A lone tyrosine, set in a loop among strands rich in phenylalanine, is the most distinctive residue of this site on a bacterial phytase-like domain-containing protein. Every structure and binding outcome described here is computed, not measured.

Target sequence: MATPSQTPDKSNRAVIAFADGRRMRGYIFDFSAIKDSFRLSPEEDPLQKKGAEVKMKDLKAVFFVRDFNGNRGYQESQAVEGQRHGRRLEVTFRDGEKLVGTSEAYNPQKLGFFLFPADGKSNNSRIFIVNKSVQKVKFL

Starting design, a three-helix minibinder of 67 residues: QSAEDERDARRLLRLFLRNPGDPHVQDLYEAFLAERGYGKRRPKLRSRRFQRDFRRFLRREVRAQRQ

Modelled complex:
């Protein structure tokens, strides 16, 4: 039986990148690729009863992270290590940032899609990319 | 191309059935549930009807990605 999680764990940690350049961090327990918003609980109070509402349309991406402070000194490989599922993509955001990974659900007609980093040791376990903020997707 | 879509749909279904929580297919499953109006209900994953319906949904999604 799947129970909705109200307990902080690493799979709910996220760094929110807004299209306007702002960033926020915290915990998301109700994220869904098909909803127009979610609640973000702050890093210091993960179980805050009502987190701030974040609108999907305002976002560049949501980075689900293993550690809020990243993997200091670790240099990510862009080569696909081991068997990764889905098509290999290079995403270029309108701000020039590039990400490489795989996706089973890429669809430019939807709000966004998940990209899974090519490097399995990446601090980003998965990245939700908002199509409005994407300049170009290159299939590799 | 039609055969390729079917192969991809079957591969995604198998990935899901092996691990229903797999993040690579989770948003596809959630989209399927929303389209079918499940709300908080969940289909029986062993059901042939569910597997057929979800496979057809996956085939449609795979085809859409190629357009």
């Amino acid at each position: 039986m799947a129970t909705p999680s109200q307990t902080p764990d690493k799979s709910n940690r996220a760094v929110i990148a807004f299209a306007d350049g702002r960033r926020m961090r915290g915990y998301i327990f109700d994220f869904s690729a098909i909803k127009d918003s979610f609640r973000l609980s702050p890093e210091e109070d993960p179980l805050q009863k009502k987190g701030a509402e974040v609108k999907m349309k305002d976002l560049k991406a949501v980075f689900f992270v293993r550690d809020f402070n990243g993997n200091r000194g670790y240099q990510e490989s862009q080569a696909v290590e081991g068997q990764r599922h889905g098509r290999r993509l290079e995403v270029t955001f309108r701000d020039g940032e590039k990400l490489v990974g795989t996706s089973e659900a890429y669809n430019p007609q939807k709000l966004g899609f998940f990209l899974f980093p090519a490097d399995g040791k990446s601090n980003n376990s998965r990245i939700f990319i908002v199509n409005k903020s994407v300049q170009k997707v290159k299939f590799l | 191309q039609s055969a390729e879509d079917e192969r991809d749909a079957r591969r995604l279904l198998r990935l899901f059935l092996r691990n229903p929580g797999d993040p690579h297919v989770q948003d596809l499953y959630e989209a399927f549930l929303a389209e079918r109006g499940y709300g908080k209900r969940r289909p029986k994953l062993r059901s042939r009807r569910f597997q057929r319906d979800f496979r057809r949904f996956l085939r449609r999604e795979v085809r859409a990605q190629r357009q």

The starting design has no reliably predicted position on the target. Each trial mutates the best design so far, and its mutations carry forward only if the result is favorable. Mutated residues always belong to the binder.

## Trial 1

R11→Y/A31→E gives a poorer predicted binder than the start. These mutations in helices 1 and 2 leave the pose uncertain, so contacts cannot explain the result.

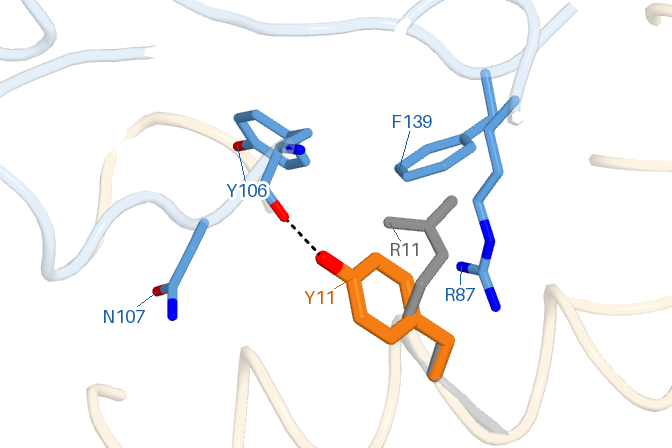
R11→Y near target R87, Y106, N107 and F139 (blue), with the old side chain (gray) overlaid on the pose of the new one (orange). These views use one predicted model apiece and draw its polar contacts as dashes; the discussion ignores those that don't recur across predictions.

## Trial 2

L15→F/A64→S is computed to be unfavorable. With an aromatic ring added to helix 1 and a hydroxyl to helix 3, the binder still lacks a dependable placement.

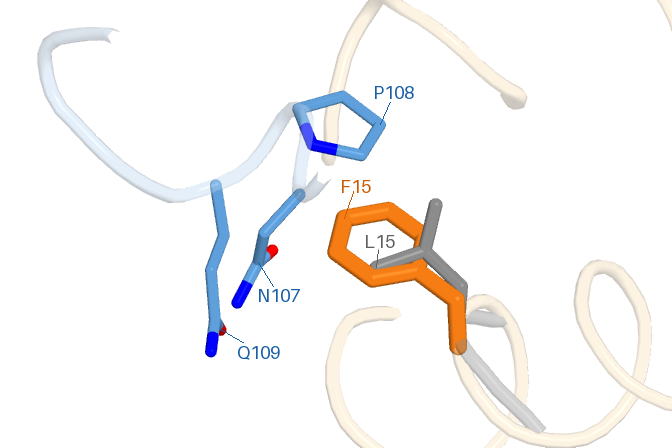
L15→F near target N107, P108 and Q109, with the old binder overlaid on the new pose.

## Trial 3

L15→Q/P23→W/A31→L yields a poorer predicted binder. Helix 1 becomes more polar while the following loop and helix 2 gain hydrophobic bulk, but no clear interface emerges.

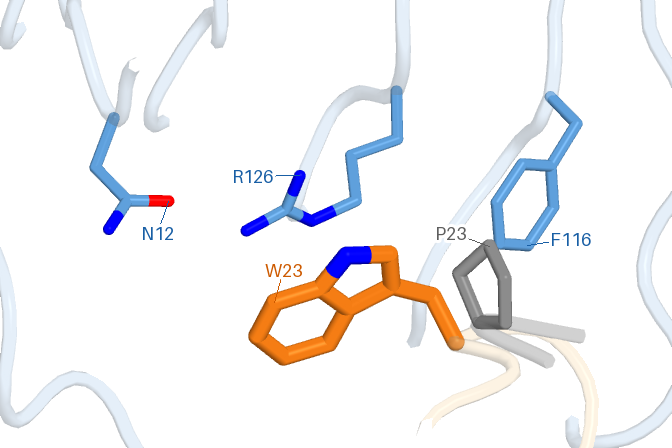
P23→W with target N12, F116 and R126.

## Trial 4

E30→T/A64→H/Q65→L, in helices 2 and 3, is computed to be unfavorable. The pose remains unresolved, and the start is still the best design so far.

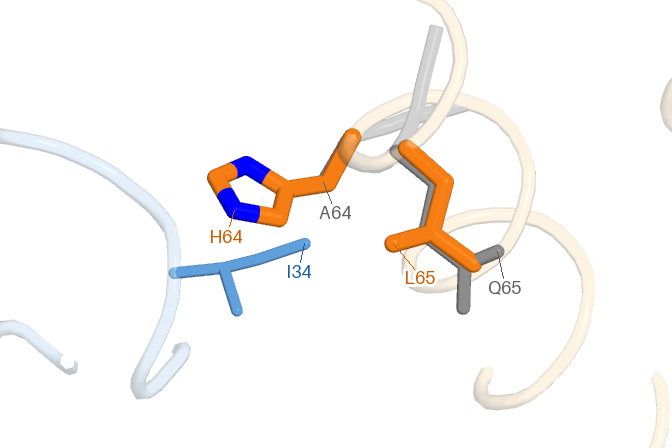
A64→H/Q65→L near target I34, with the old binder overlaid on the new pose.

## Trial 5

A31→E/Q65→M makes a better predicted binder, and both mutations are kept. A defined pose appears. In helix 2, E31 lies against target I34 and forms a salt bridge with target K110. In helix 3, M65 nestles against target R87, S103, E104, A105 and Y106, a patch its flexible, nonpolar side chain plausibly suits. Neither mutation is tested alone, although trial 1 shows that E31 does not guarantee a pose.

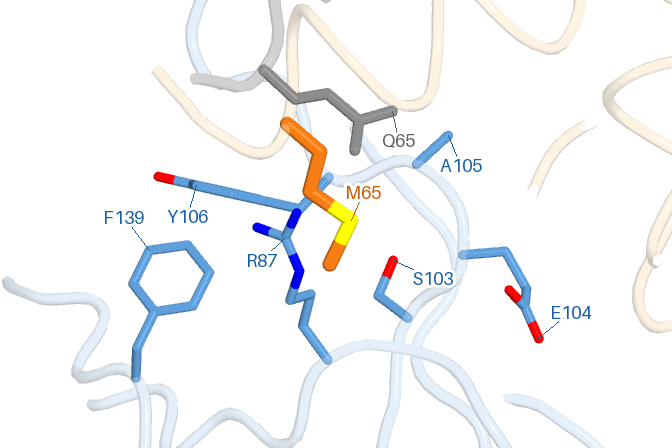
Q65→M with target R87, S103 to Y106 and F139.

## Trial 6

D8→E/H24→D/M65→A is computed to be strongly unfavorable, and the pose becomes uncertain. Beforehand, D8 has no stable partner, loop residue H24 rests on target F116, and M65 covers the patch around target Y106. Shortening the methionine and placing a charge beside a phenylalanine could both contribute.

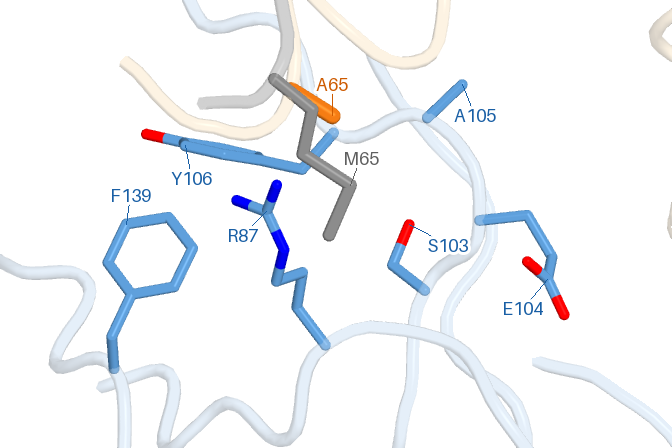
M65→A overlaid on the earlier pose, with target R87, S103 to Y106 and F139.

## Trial 7

D8→R/K44→D/R66→L produces a better predicted binder and carries forward. In helix 3, L66 grazes target R87 and removes a positive charge near it, which may ease repulsion. Yet R8 in helix 1 brings a new one against that same arginine, and binder R11 loses its salt bridge to target E104. Loop position 44 has no lasting contact either way, so the contacts only partly explain the gain.

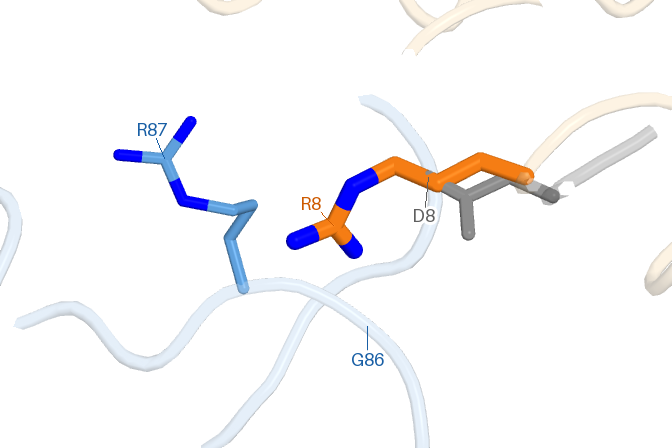
D8→R with target G86 and R87.

## Trial 8

E4→A/E61→Y/L66→R gives a much poorer predicted binder, with no trustworthy pose. E4 has no regular partner to lose, but tyrosine cannot replace the salt bridge from E61 in helix 3 to target K110. R66 may also renew repulsion with target R87.

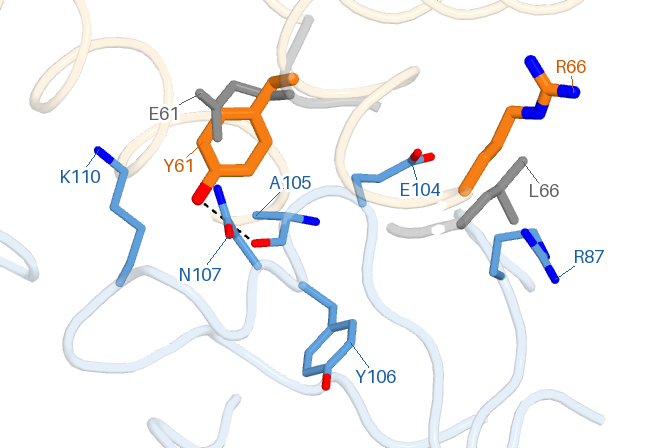
E61→Y/L66→R with target R87, E104 to N107 and K110.

## Trial 9

L28→V/L66→F is computed to be highly unfavorable, and the binder no longer docks convincingly. L28 in helix 2 sits against target A105, which the shorter valine may not reach. Phenylalanine may also be too bulky where L66 brushes target R87.

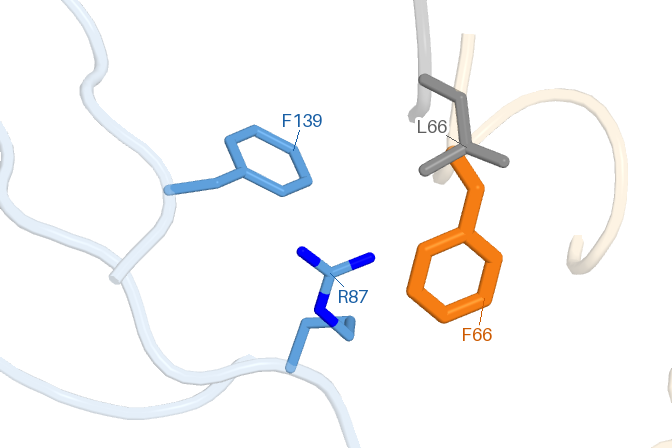
L66→F with target R87 and F139.

## Trial 10

L66→R alone makes a poorer predicted binder. Both side chains only skim target R87, so repulsion between like charges is a likelier cause than lost packing. This reversal supports a contribution from L66 in trial 7.

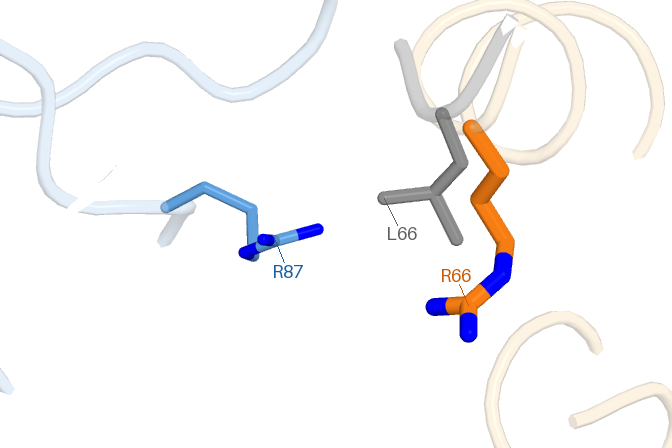
L66→R with target R87.

## Trial 11

R8→D/M65→Q/L66→R is computed to be unfavorable. Positions 8 and 66 disengage from target R87. Whereas M65 spans target R87, S103 to Y106 and F139, the polar Q65 retains only Y106. The salt bridge from binder R11 to target E104 returns but evidently does not compensate.

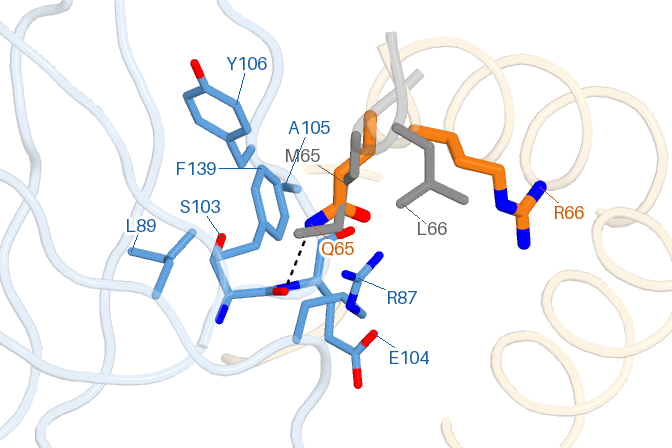
M65→Q/L66→R with target R87, L89, S103 to Y106 and F139.

## Trial 12

D27→Q yields a much better predicted binder and is kept. In helix 2, D27 touches only target F114, whereas Q27 fits against target A33, A105 and F114 and hydrogen bonds to the backbone of G112 and F114. Glutamine is longer and neutral, and its amide can both donate and accept hydrogen bonds, which probably lets it pair with this strand without burying a charge. Binder L28 also gains contact with target E104, while M65 leaves target S103.

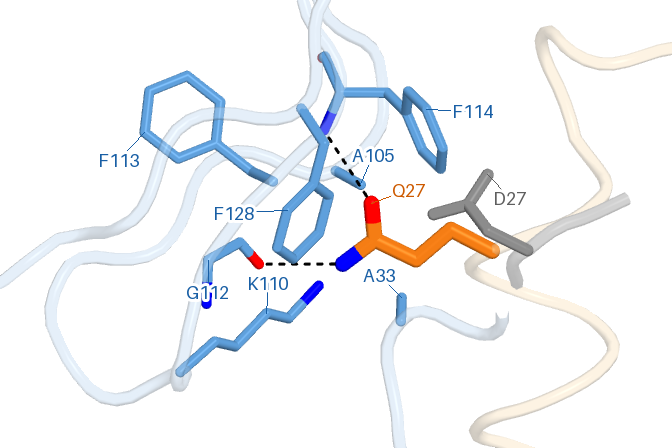
D27→Q with target A33, A105, K110, G112 to F114 and F128.

## Trial 13

P23→I/Q27→D is computed to be strongly unfavorable. I23 keeps the proline's contact with target F116 and adds target K10. D27 gains a salt bridge to target R126 but gives up the backbone hydrogen bonds, probably the main cost given trial 12. The pose shifts, separating binder L28 from target E104 and A105 and breaking the hydrogen bond from binder E30 to target S32.

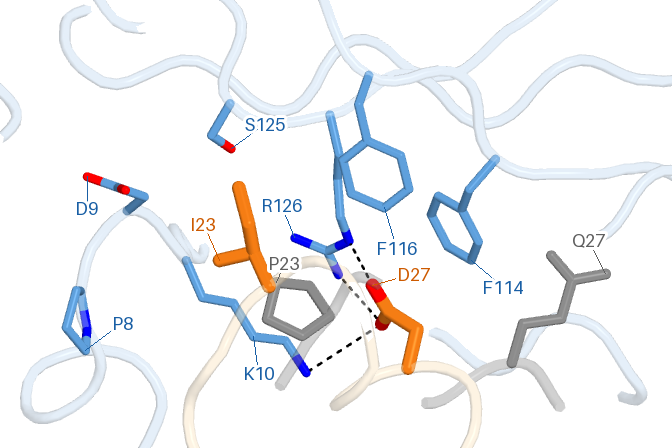
P23→I/Q27→D with target residues including K10, F114, F116 and R126.

## Trial 14

R11→V/P23→V/E61→D results in a far poorer predicted binder. R11 hydrogen bonds to the backbone of target R84, whereas V11 merely grazes target H85. V23 keeps target F116 and adds R126, and D61 preserves the salt bridge to target K110. Elsewhere, binder R8 turns from target R87 to a salt bridge with E104, and M65 loses target E104 and A105. The lost hydrogen bond and looser packing may both matter.

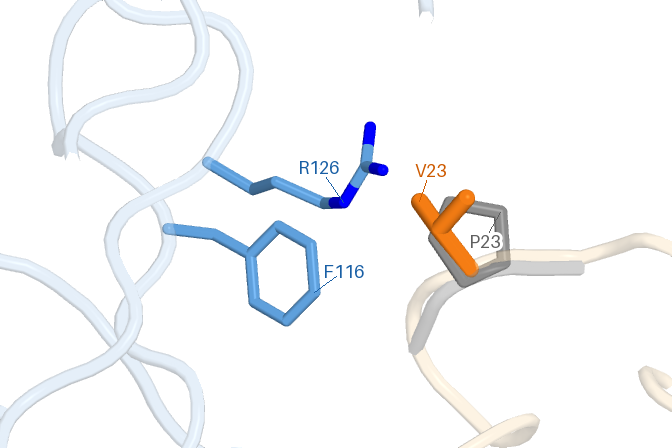
P23→V with target F116 and R126.

## Trial 15

P23→R/Q27→F is computed to be very unfavorable, leaving no reliable pose. A phenyl ring cannot reproduce the hydrogen bonds of Q27, and arginine puts a charge where proline meets target F116.

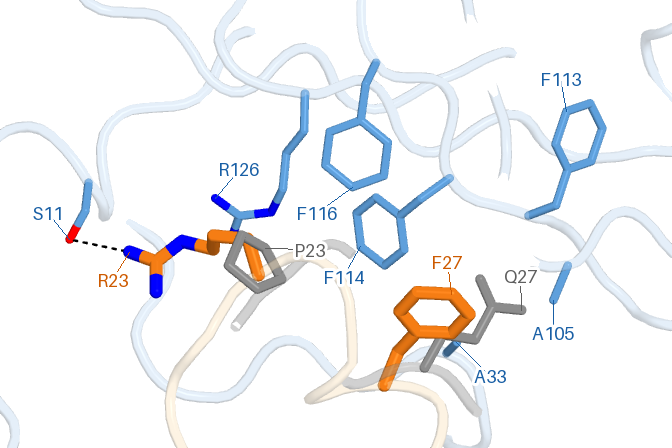
P23→R/Q27→F with target residues including A33, F114, F116 and R126.

## Trial 16

Q27→M/E61→D/M65→L makes a much poorer predicted binder. M27 lies against target A33, F113 and F114 without the backbone hydrogen bonds. D61 pairs with target R87 instead of K110, L65 trades the methionine's broad patch for target N107, and L66 loses target R87. Hydrophobic character alone seems insufficient at positions 27 and 65, though the effects cannot be separated.

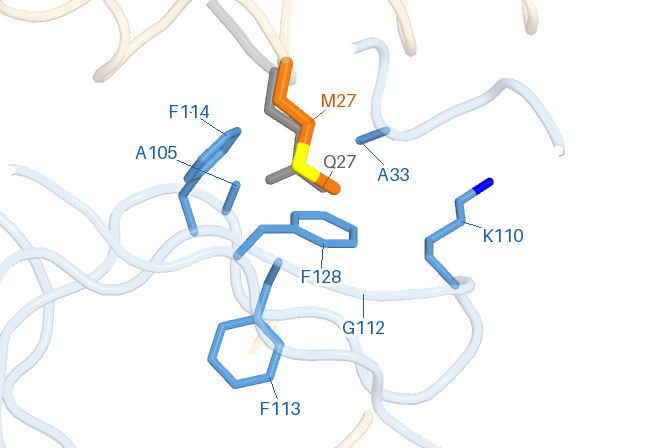
Q27→M with target A33, A105, K110, G112 to F114 and F128.

## Trial 17

E30→M/E31→R/M65→I is computed to be highly unfavorable, and the placement becomes uncertain. Methionine removes the carboxylate that hydrogen bonds to target S32, and arginine reverses a charge paired with target K110. The branched isoleucine may also fit poorly beside target Y106.

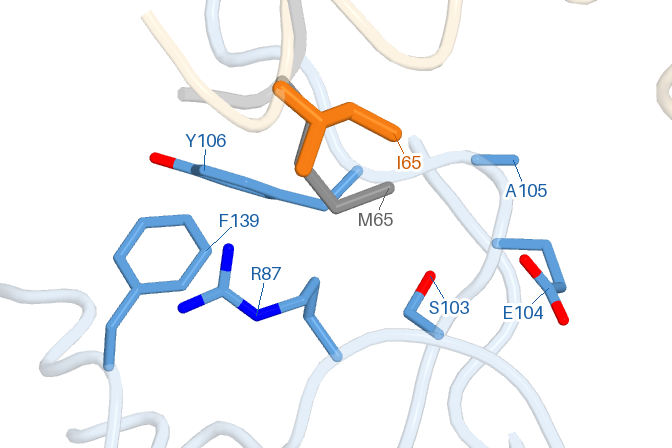
M65→I overlaid on the earlier pose, with target R87, S103 to Y106 and F139.

## Trial 18

R8→E/H24→E/M65→E gives a far poorer predicted binder with no settled pose. E8 might be expected to suit nearby target R87, but the other glutamates replace H24, which rests on target H85 and F116, and the extensively packed M65. Burying these charges is plausibly costly, especially near target E104.

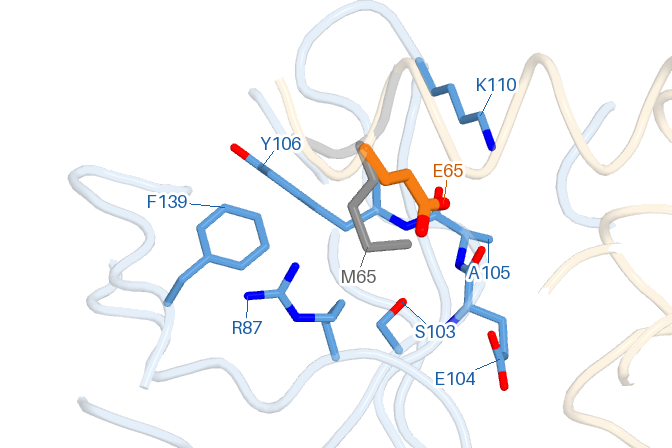
M65→E overlaid on the earlier pose, with target R87, S103 to Y106, K110 and F139.

## The resulting design

The best design overall comes from trial 12. It carries D8→R/D27→Q/A31→E/K44→D/Q65→M/R66→L and is a much better predicted binder than the start, with a confidently modelled interface.

Final sequence: QSAEDERRARRLLRLFLRNPGDPHVQQLYEEFLAERGYGKRRPDLRSRRFQRDFRRFLRREVRAMLQ

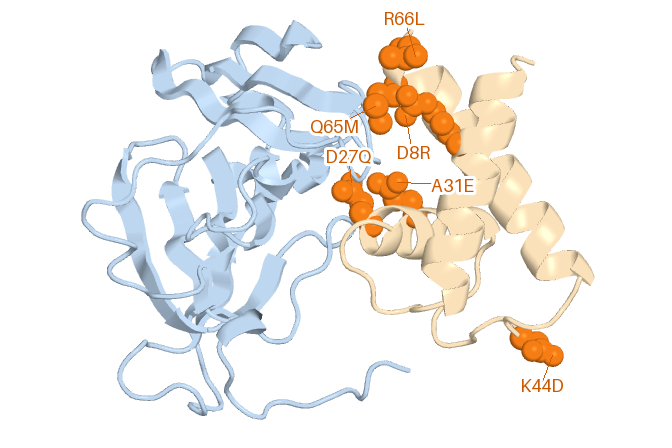
The final complex, with the target in pale blue, the binder in pale orange and side chains that differ from the start as orange spheres.

## What the target wants

The predictions most clearly favor glutamine at binder position 27, whose neutral amide reaches the backbone of target G112 and F114. They also prefer leucine to arginine at position 66, beside target R87 and F139. Both preferences rest on single mutations.

Combined mutations suggest the rest. The predictions favor a flexible methionine at 65 against the patch around target Y106, and glutamates at 31 and 61 to pair with target K110. Binder P23 and H24 cover target F116, L28 meets target E104 and A105, and R11 and E30 supply hydrogen bonds to target R84 and S32.

The models argue against aspartate or hydrophobic side chains at 27, small, branched or polar ones at 65, acidic ones at 24, and positive charge at 31 or 66. New salt bridges do not rescue the variants that give up backbone hydrogen bonds or close packing.